Designing a minibinder against a histidine kinase

The target is a histidine kinase from Alphaproteobacteria, and the sequence shown may be just one domain of it. Its binding site spans strands, helices and neighbouring loops, mixing hydrophobic and charged side chains.

Target sequence: MIFVANASGAITYVSPEWSTFTGQPPSEAAEHGWFRCVHPDDYEPAVTFLRRVRNQQSEYSLRLRLRRADGSYAWVMIGAVPSYGPPDRTFLGYLGSLTEISPSGSEPMTAYGTMAHFIPPPSNATTPPGTPLEAVADYLLMAHGLIEQDGAKEMLPVLRHALTMAGVLLARHSTSSDPSDRFH

Starting binder, 63 residues in three helices: MKEELIKIAVEMFKKQGPPDFFVEIFEKRLRRSLKGSGPKESFIKVIYYFYLFTKLYSLFKKR

A model of the two together, with the target as the first chain:
Amino acid sequence: MIFVANASGAITYVSPEWSTFTGQPPSEAAEHGWFRCVHPDDYEPAVTFLRRVRNQQSEYSLRLRLRRADGSYAWVMIGAVPSYGPPDRTFLGYLGSLTEISPSGSEPMTAYGTMAHFIPPPSNATTPPGTPLEAVADYLLMAHGLIEQDGAKEMLPVLRHALTMAGVLLARHSTSSDPSDRFH
Amino acid sequence: MKEELIKIAVEMFKKQGPPDFFVEIFEKRLRRSLKGSGPKESFIKVIYYFYLFTKLYSLFKKR
Repeated sequence: MIFVANASGAITYVSPEWSTFTGQPPSEAAEHGWFRCVHPDDYEPAVTFLRRVRNQQSEYSLRLRLRRADGSYAWVMIGAVPSYGPPDRTFLGYLGSLTEISPSGSEPMTAYGTMAHFIPPPSNATTPPGTPLEAVADYLLMAHGLIEQDGAKEMLPVLRHALTMAGVLLARHSTSSDPSDRFH
Repeated sequence: MKEELIKIAVEMFKKQGPPDFFVEIFEKRLRRSLKGSGPKESFIKVIYYFYLFTKLYSLFKKR
């Protein structure tokens, strides 16, 4: 499902799947009402993390448990991207997604948030990009983010050049007349 | 449902202030990617393309 939050952090939209999942109507989820669906043990870690996110206005990933309509709890992954606009890169809020995840392996899963970079869940086999070029652009953006944090920053101009070329190539594919007949 | 997702993402991207051609490219790539996708995939792709184009536009502005 997707959601929109405004600059104050209040939820202004949730997709209809929210009500199917939680039993909570969208009007009740608005603002901060969705927190009532968070597992009691995950509530304080989530609030603490999201307060830090709001202060930094950064992209983030957050894993926690939500209560379903039947009262059972499910692990979910939230990924959110900040949006900025004119004038002066004013913070506009977040666009986010929420996906149910299954605990895999033997280790217990815990609530966890990170602002290191955006990773849409699941970031591997179940969320492929549409084309190889889109996959390349995604990998380049991930590499760029890692280098900005703690990498060899002298690589950034080269990566930026490659991302610019990927953007041009993506634009060329979008202007093709018939996708069945044209490549590159 | 897919049309609603596209409308939301496109309107949010427009508010960032990119030129119209950039918005057009974003919408076309998003529509193409969502074609044939299930509900779960569609949500993930919407947020992925919004992230991708937000970053690409940020880099485009620096030029």

All structures and outcomes here are computed predictions, not laboratory measurements. Each design is made from, and compared with, the best so far, called the template.

1. Problem: Binder I47, in helix 3, rests against target L95, G96, S97 and F118. What does I47V do? Solution: The modelled interface improves, and I47V enters the template. Valine keeps all but the L95 contact, while binder Y48 gains target F118 and P121, and binder K40 hydrogen-bonds to the backbone of target E100. The smaller side chain may let the helix settle more comfortably.

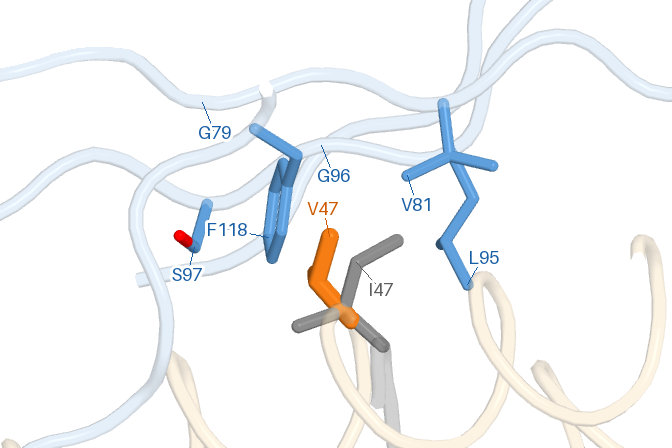
I47V near target L95, G96, S97 and F118, with the old side chain gray, the new one orange and target residues blue. Dashes in these pictures mark polar contacts in a single prediction; a bond that most other predictions lack is treated as absent in the text.

2. Problem: In helix 2, binder I25 touches target A171 and S174. How does the more polar I25T fare? Solution: The modelled interface holds level, so the template stands. Threonine reaches the same partners, suggesting that isoleucine's extra bulk is dispensable.

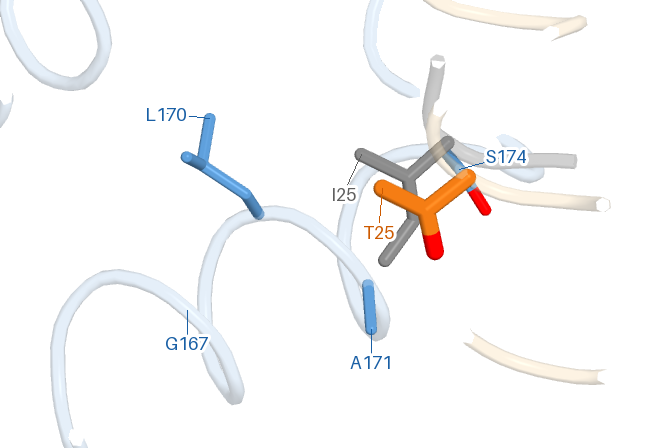
I25T beside target L170, A171 and S174.

3. Problem: Binder L52 lies against target L141. What follows from L52H? Solution: Little changes overall, and leucine stays. Histidine trades that packing for a hydrogen bond to target D138, while binder K55 loses its salt bridge to target E59. Gains and losses may cancel.

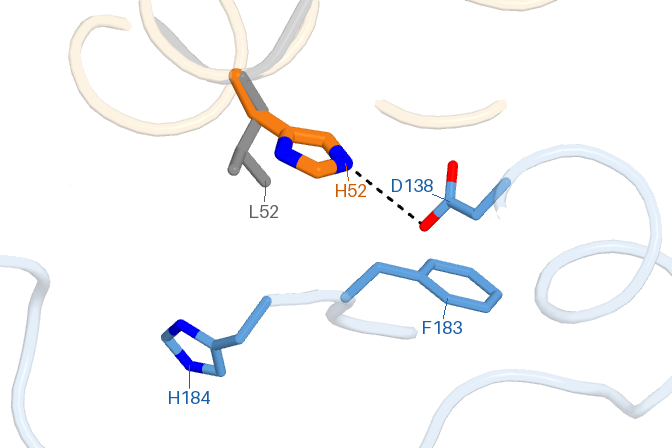
L52H with target D138, F183 and H184, the old binder overlaid on the new pose.

4. Problem: Binder K15, in helix 1, only grazes target G85, P86 and L92. Does K15R matter? Solution: The modelled interface is much the same, and the template is kept. Arginine remains just as peripheral and carries the same charge, which probably explains the result.

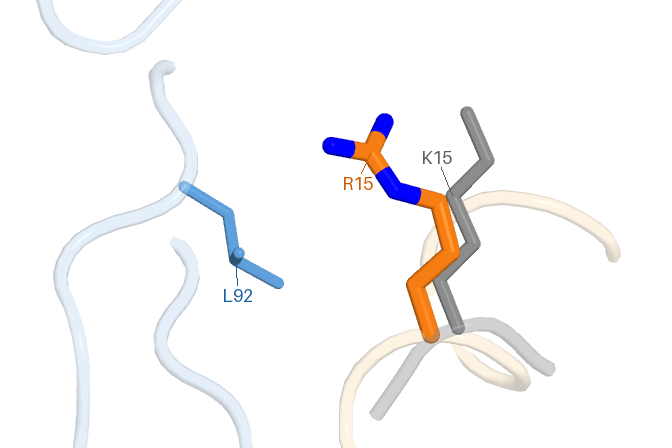
K15R near target L92.

5. Problem: Binder K28 brushes target S174, binder R29 forms a salt bridge with target E134, and binder L59 contacts target L163. What do K28L, R29S and L59F do together? Solution: The modelled interface deteriorates, and all are dropped. Leucine still only brushes S174, serine gives up E134, and phenylalanine meets target R160 instead of L163. The lost charge pair is a plausible cause, but no substitution is tested alone.

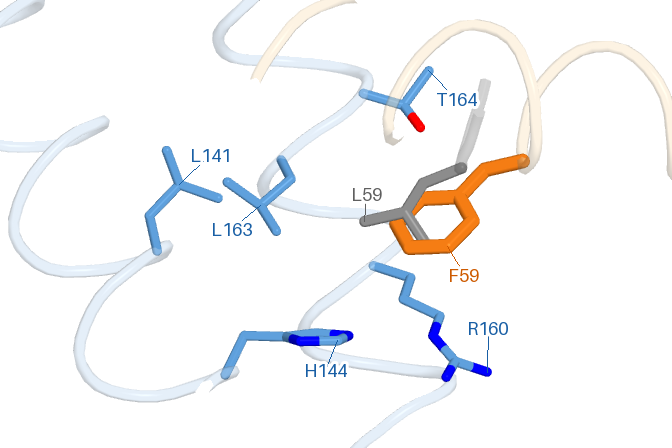
L59F among target H144, R160 and L163.

6. Problem: Binder F43 sits against target M1, I2 and E17. What comes of adding a hydroxyl with F43Y? Solution: There is no clear change, so phenylalanine remains. Tyrosine keeps M1 and I2 and hydrogen-bonds to E17, a bond that may only repay the cost of displacing water.

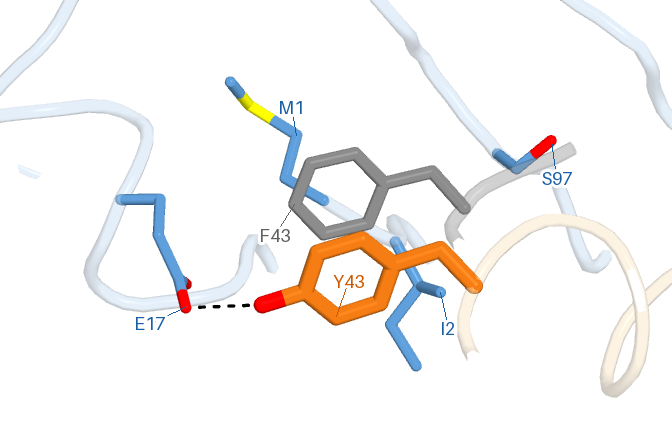
F43Y with target M1, I2 and E17.

7. Problem: Binder S33, in helix 2, has no consistent target contact. What happens with S33H? Solution: This substitution improves the modelled interface and joins the template. Histidine only skims target T127, while binder V47 gains target L95 and binder Y51 gains target E59. Its own contact hardly explains the benefit, which may be indirect.

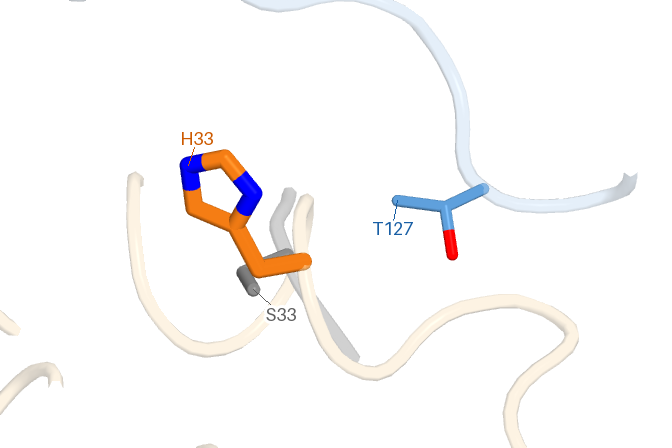
S33H near target T127.

8. Problem: The binder's terminal R63 scarcely reaches target T164. What is the effect of R63N? Solution: The modelled interface stays about level, and the template is unchanged. Asparagine settles against T164, but a contact at a potentially mobile chain end may be worth little.

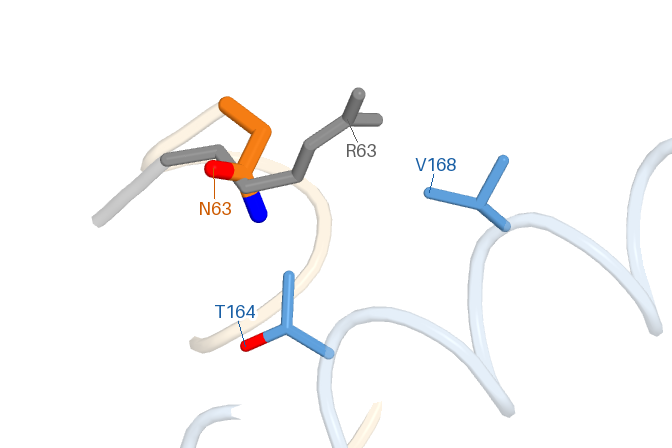
R63N beside target T164 and V168.

9. Problem: Binder loop residue G36 makes a backbone hydrogen bond to target T126. How does G36K turn out? Solution: The modelled interface deteriorates, and the design is set aside. Lysine finds no lasting partner, the bond disappears, and binder F21 and L59 lose target A171 and L163, respectively. Glycine's flexibility may help the loop in this template.

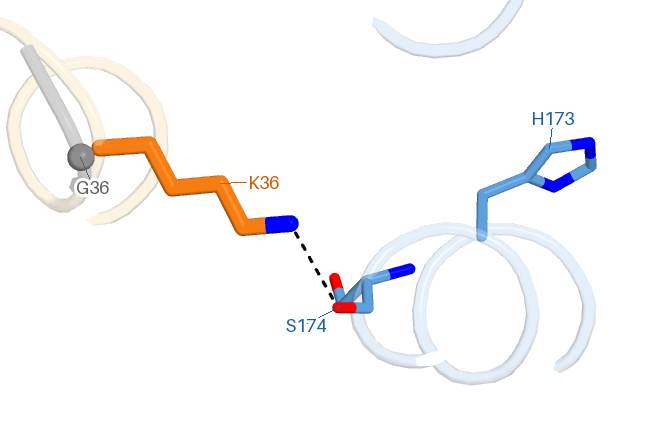
G36K with target H173 and S174, the old binder overlaid on the new pose.

10. Problem: Binder M12 contacts target V4 and L95, binder G36 bonds to target T126, and binder R63 grazes target T164. What if M12V, G36K and R63N are combined? Solution: The modelled interface is essentially unchanged, and none is adopted. Valine keeps only V4, lysine has no steady partner, and asparagine hydrogen-bonds to T164. The other substitutions apparently offset G36K, though the contacts do not establish how.

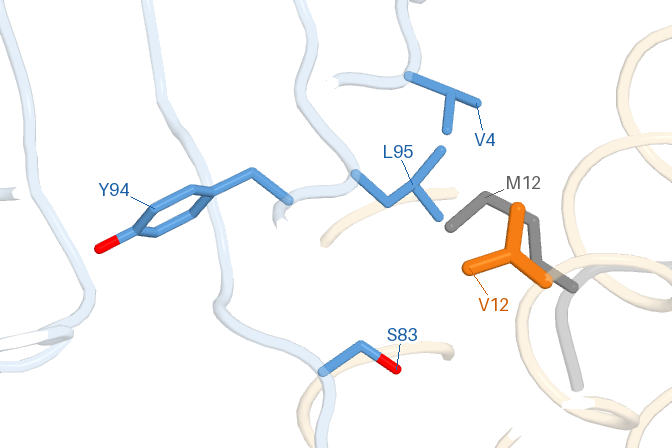
M12V among target V4, S83 and L95.

11. Problem: Binder I25 still touches target A171 and S174. What does the longer side chain of I25M bring? Solution: It makes no appreciable difference, and isoleucine stays. Methionine adds target L170, while binder K55 loses its salt bridge to target E59. As with threonine, the position seems tolerant.

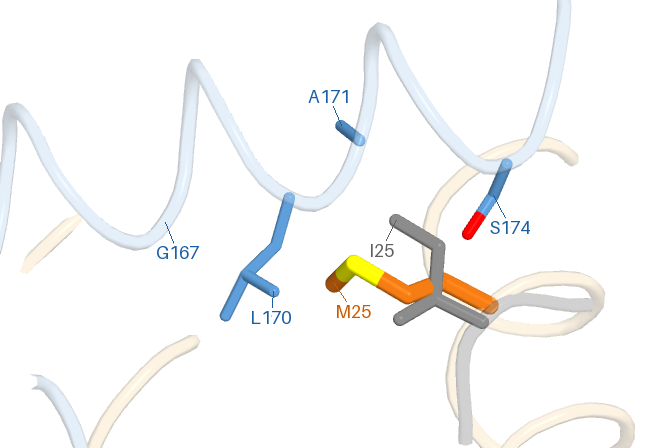
I25M beside target L170, A171 and S174.

12. Problem: Binder Y48 lies along target F118, I119, P120 and P121. How does Y48K compare? Solution: With lysine the modelled interface deteriorates, so tyrosine is retained. A salt bridge to target D138 replaces the loop packing, and binder G36 loses its bond to target T126. A broad ring probably suits this nonpolar, proline-rich surface better than a slender charged chain.

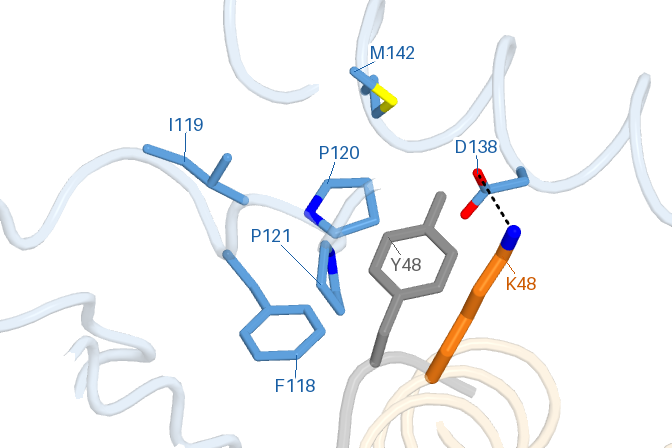
Y48K with target F118, P120, P121 and D138.

13. Problem: Binder Y51 rests on target E59, V81 and F118, binder M12 on target V4 and L95, and binder G36 bonds to target T126. What results from M12V, G36K and Y51K together? Solution: The modelled interface improves, and all three enter the template. Binder V12 keeps V4 and binder K36 has no steady contact, while binder K51 lies against target V81 and L141 and forms salt bridges with target E59 and D138. The pose shifts, bringing binder R29 and R32 onto target A171 and letting binder H33 hydrogen-bond to the backbone of target L170. Design 10 shares the other two substitutions, so Y51K is the likely driver, although it is not tested alone.

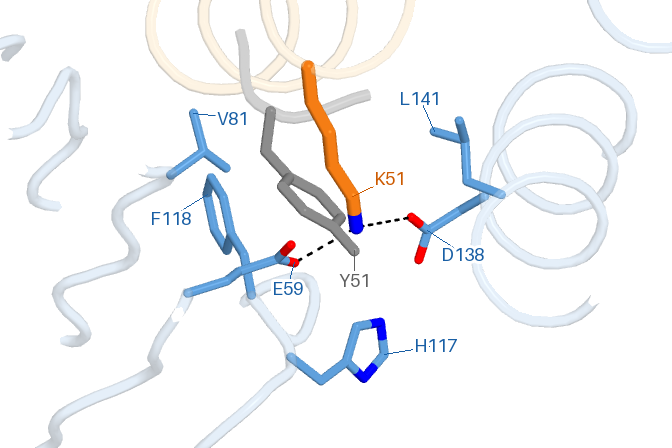
Y51K among target E59, V81, D138 and L141.

14. Problem: Binder K51 now pairs with target E59 and D138 and touches target V81 and L141. What does K51A do? Solution: The modelled interface deteriorates sharply, and lysine stays. Alanine reaches only V81, the pose shifts, and binder R29 and R32 leave target A171. Lost charge, lost bulk or both could be responsible.

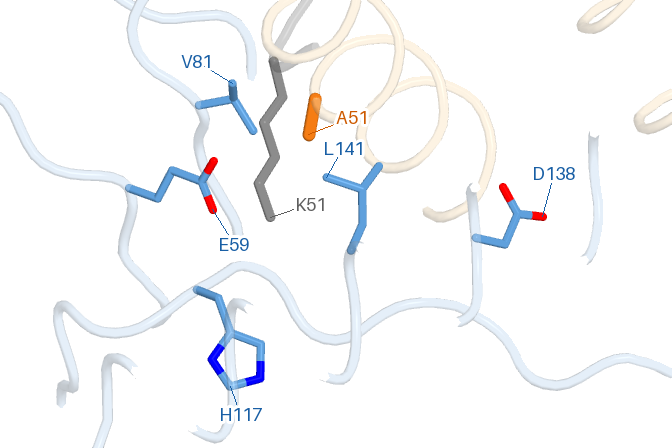
K51A with target E59, V81, D138 and L141.

15. Problem: Starting again from binder K51, with the same salt bridges and packing, how does K51L fare? Solution: Here too the modelled interface deteriorates greatly, and the template stands. Leucine touches target E59 and V81 but cannot form salt bridges, and the pose again moves. Hydrophobic bulk apparently cannot replace lysine's charge and reach.

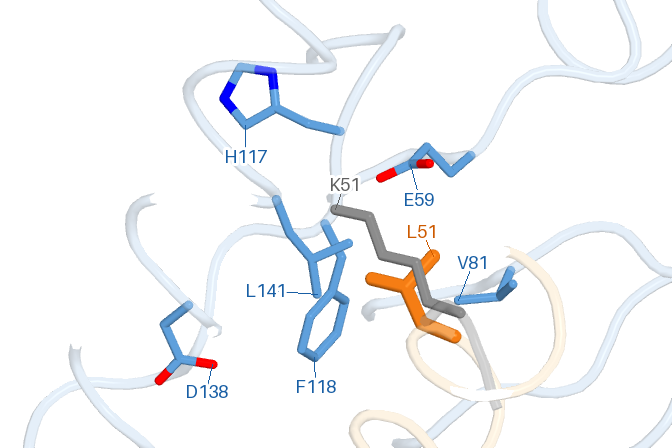
K51L with target E59, V81, D138 and L141.

The best overall is design 13, carrying M12V, S33H, G36K, I47V and Y51K. Its modelled interface is far better than that of the starting binder and is predicted with confidence.

Final sequence: MKEELIKIAVEVFKKQGPPDFFVEIFEKRLRRHLKKSGPKESFIKVVYYFKLFTKLYSLFKKR

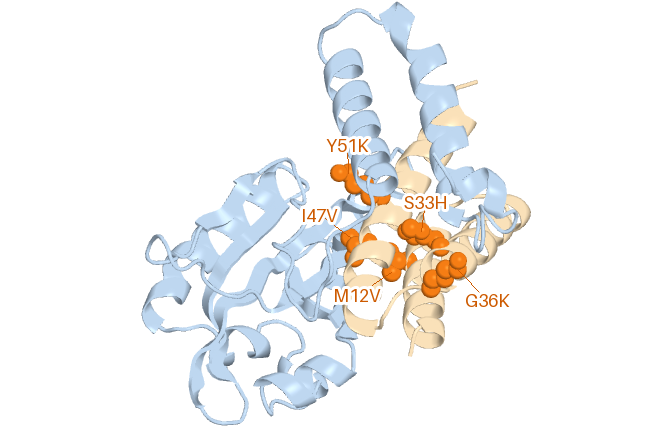
The final complex, with the target pale blue, the binder pale orange and side chains that differ from the start as orange spheres.

What does this target want from a binder? The predictions favor an interface carried by helix 3, with lysine at binder position 51 reaching past nonpolar residues to target E59 and D138. They favor a compact valine at 47 against the target's strands, and an aromatic ring at 48 along the loop containing target F118. In the final model, binder F43 and F50 add aromatic packing, while binder L52 and L56 meet target L163. Helix 1 places binder L5, I8 and V12 over the patch around target I2 and V4. Several of these supporting positions are never varied, so their preferences are inferred from structure alone. In helix 2, histidine is favored over serine at 33.

The predictions argue against alanine or leucine at binder position 51, against trading the ring at 48 for lysine, and against combining K28L, R29S and L59F. G36K is unfavorable alone, despite its place in the final sequence. The substitutions tried at 15, 25, 43, 52 and 63 bring no clear predicted gain, even where they add a hydrogen bond. Positive charge appears to pay where it reaches the target's acidic residues while preserving nonpolar packing.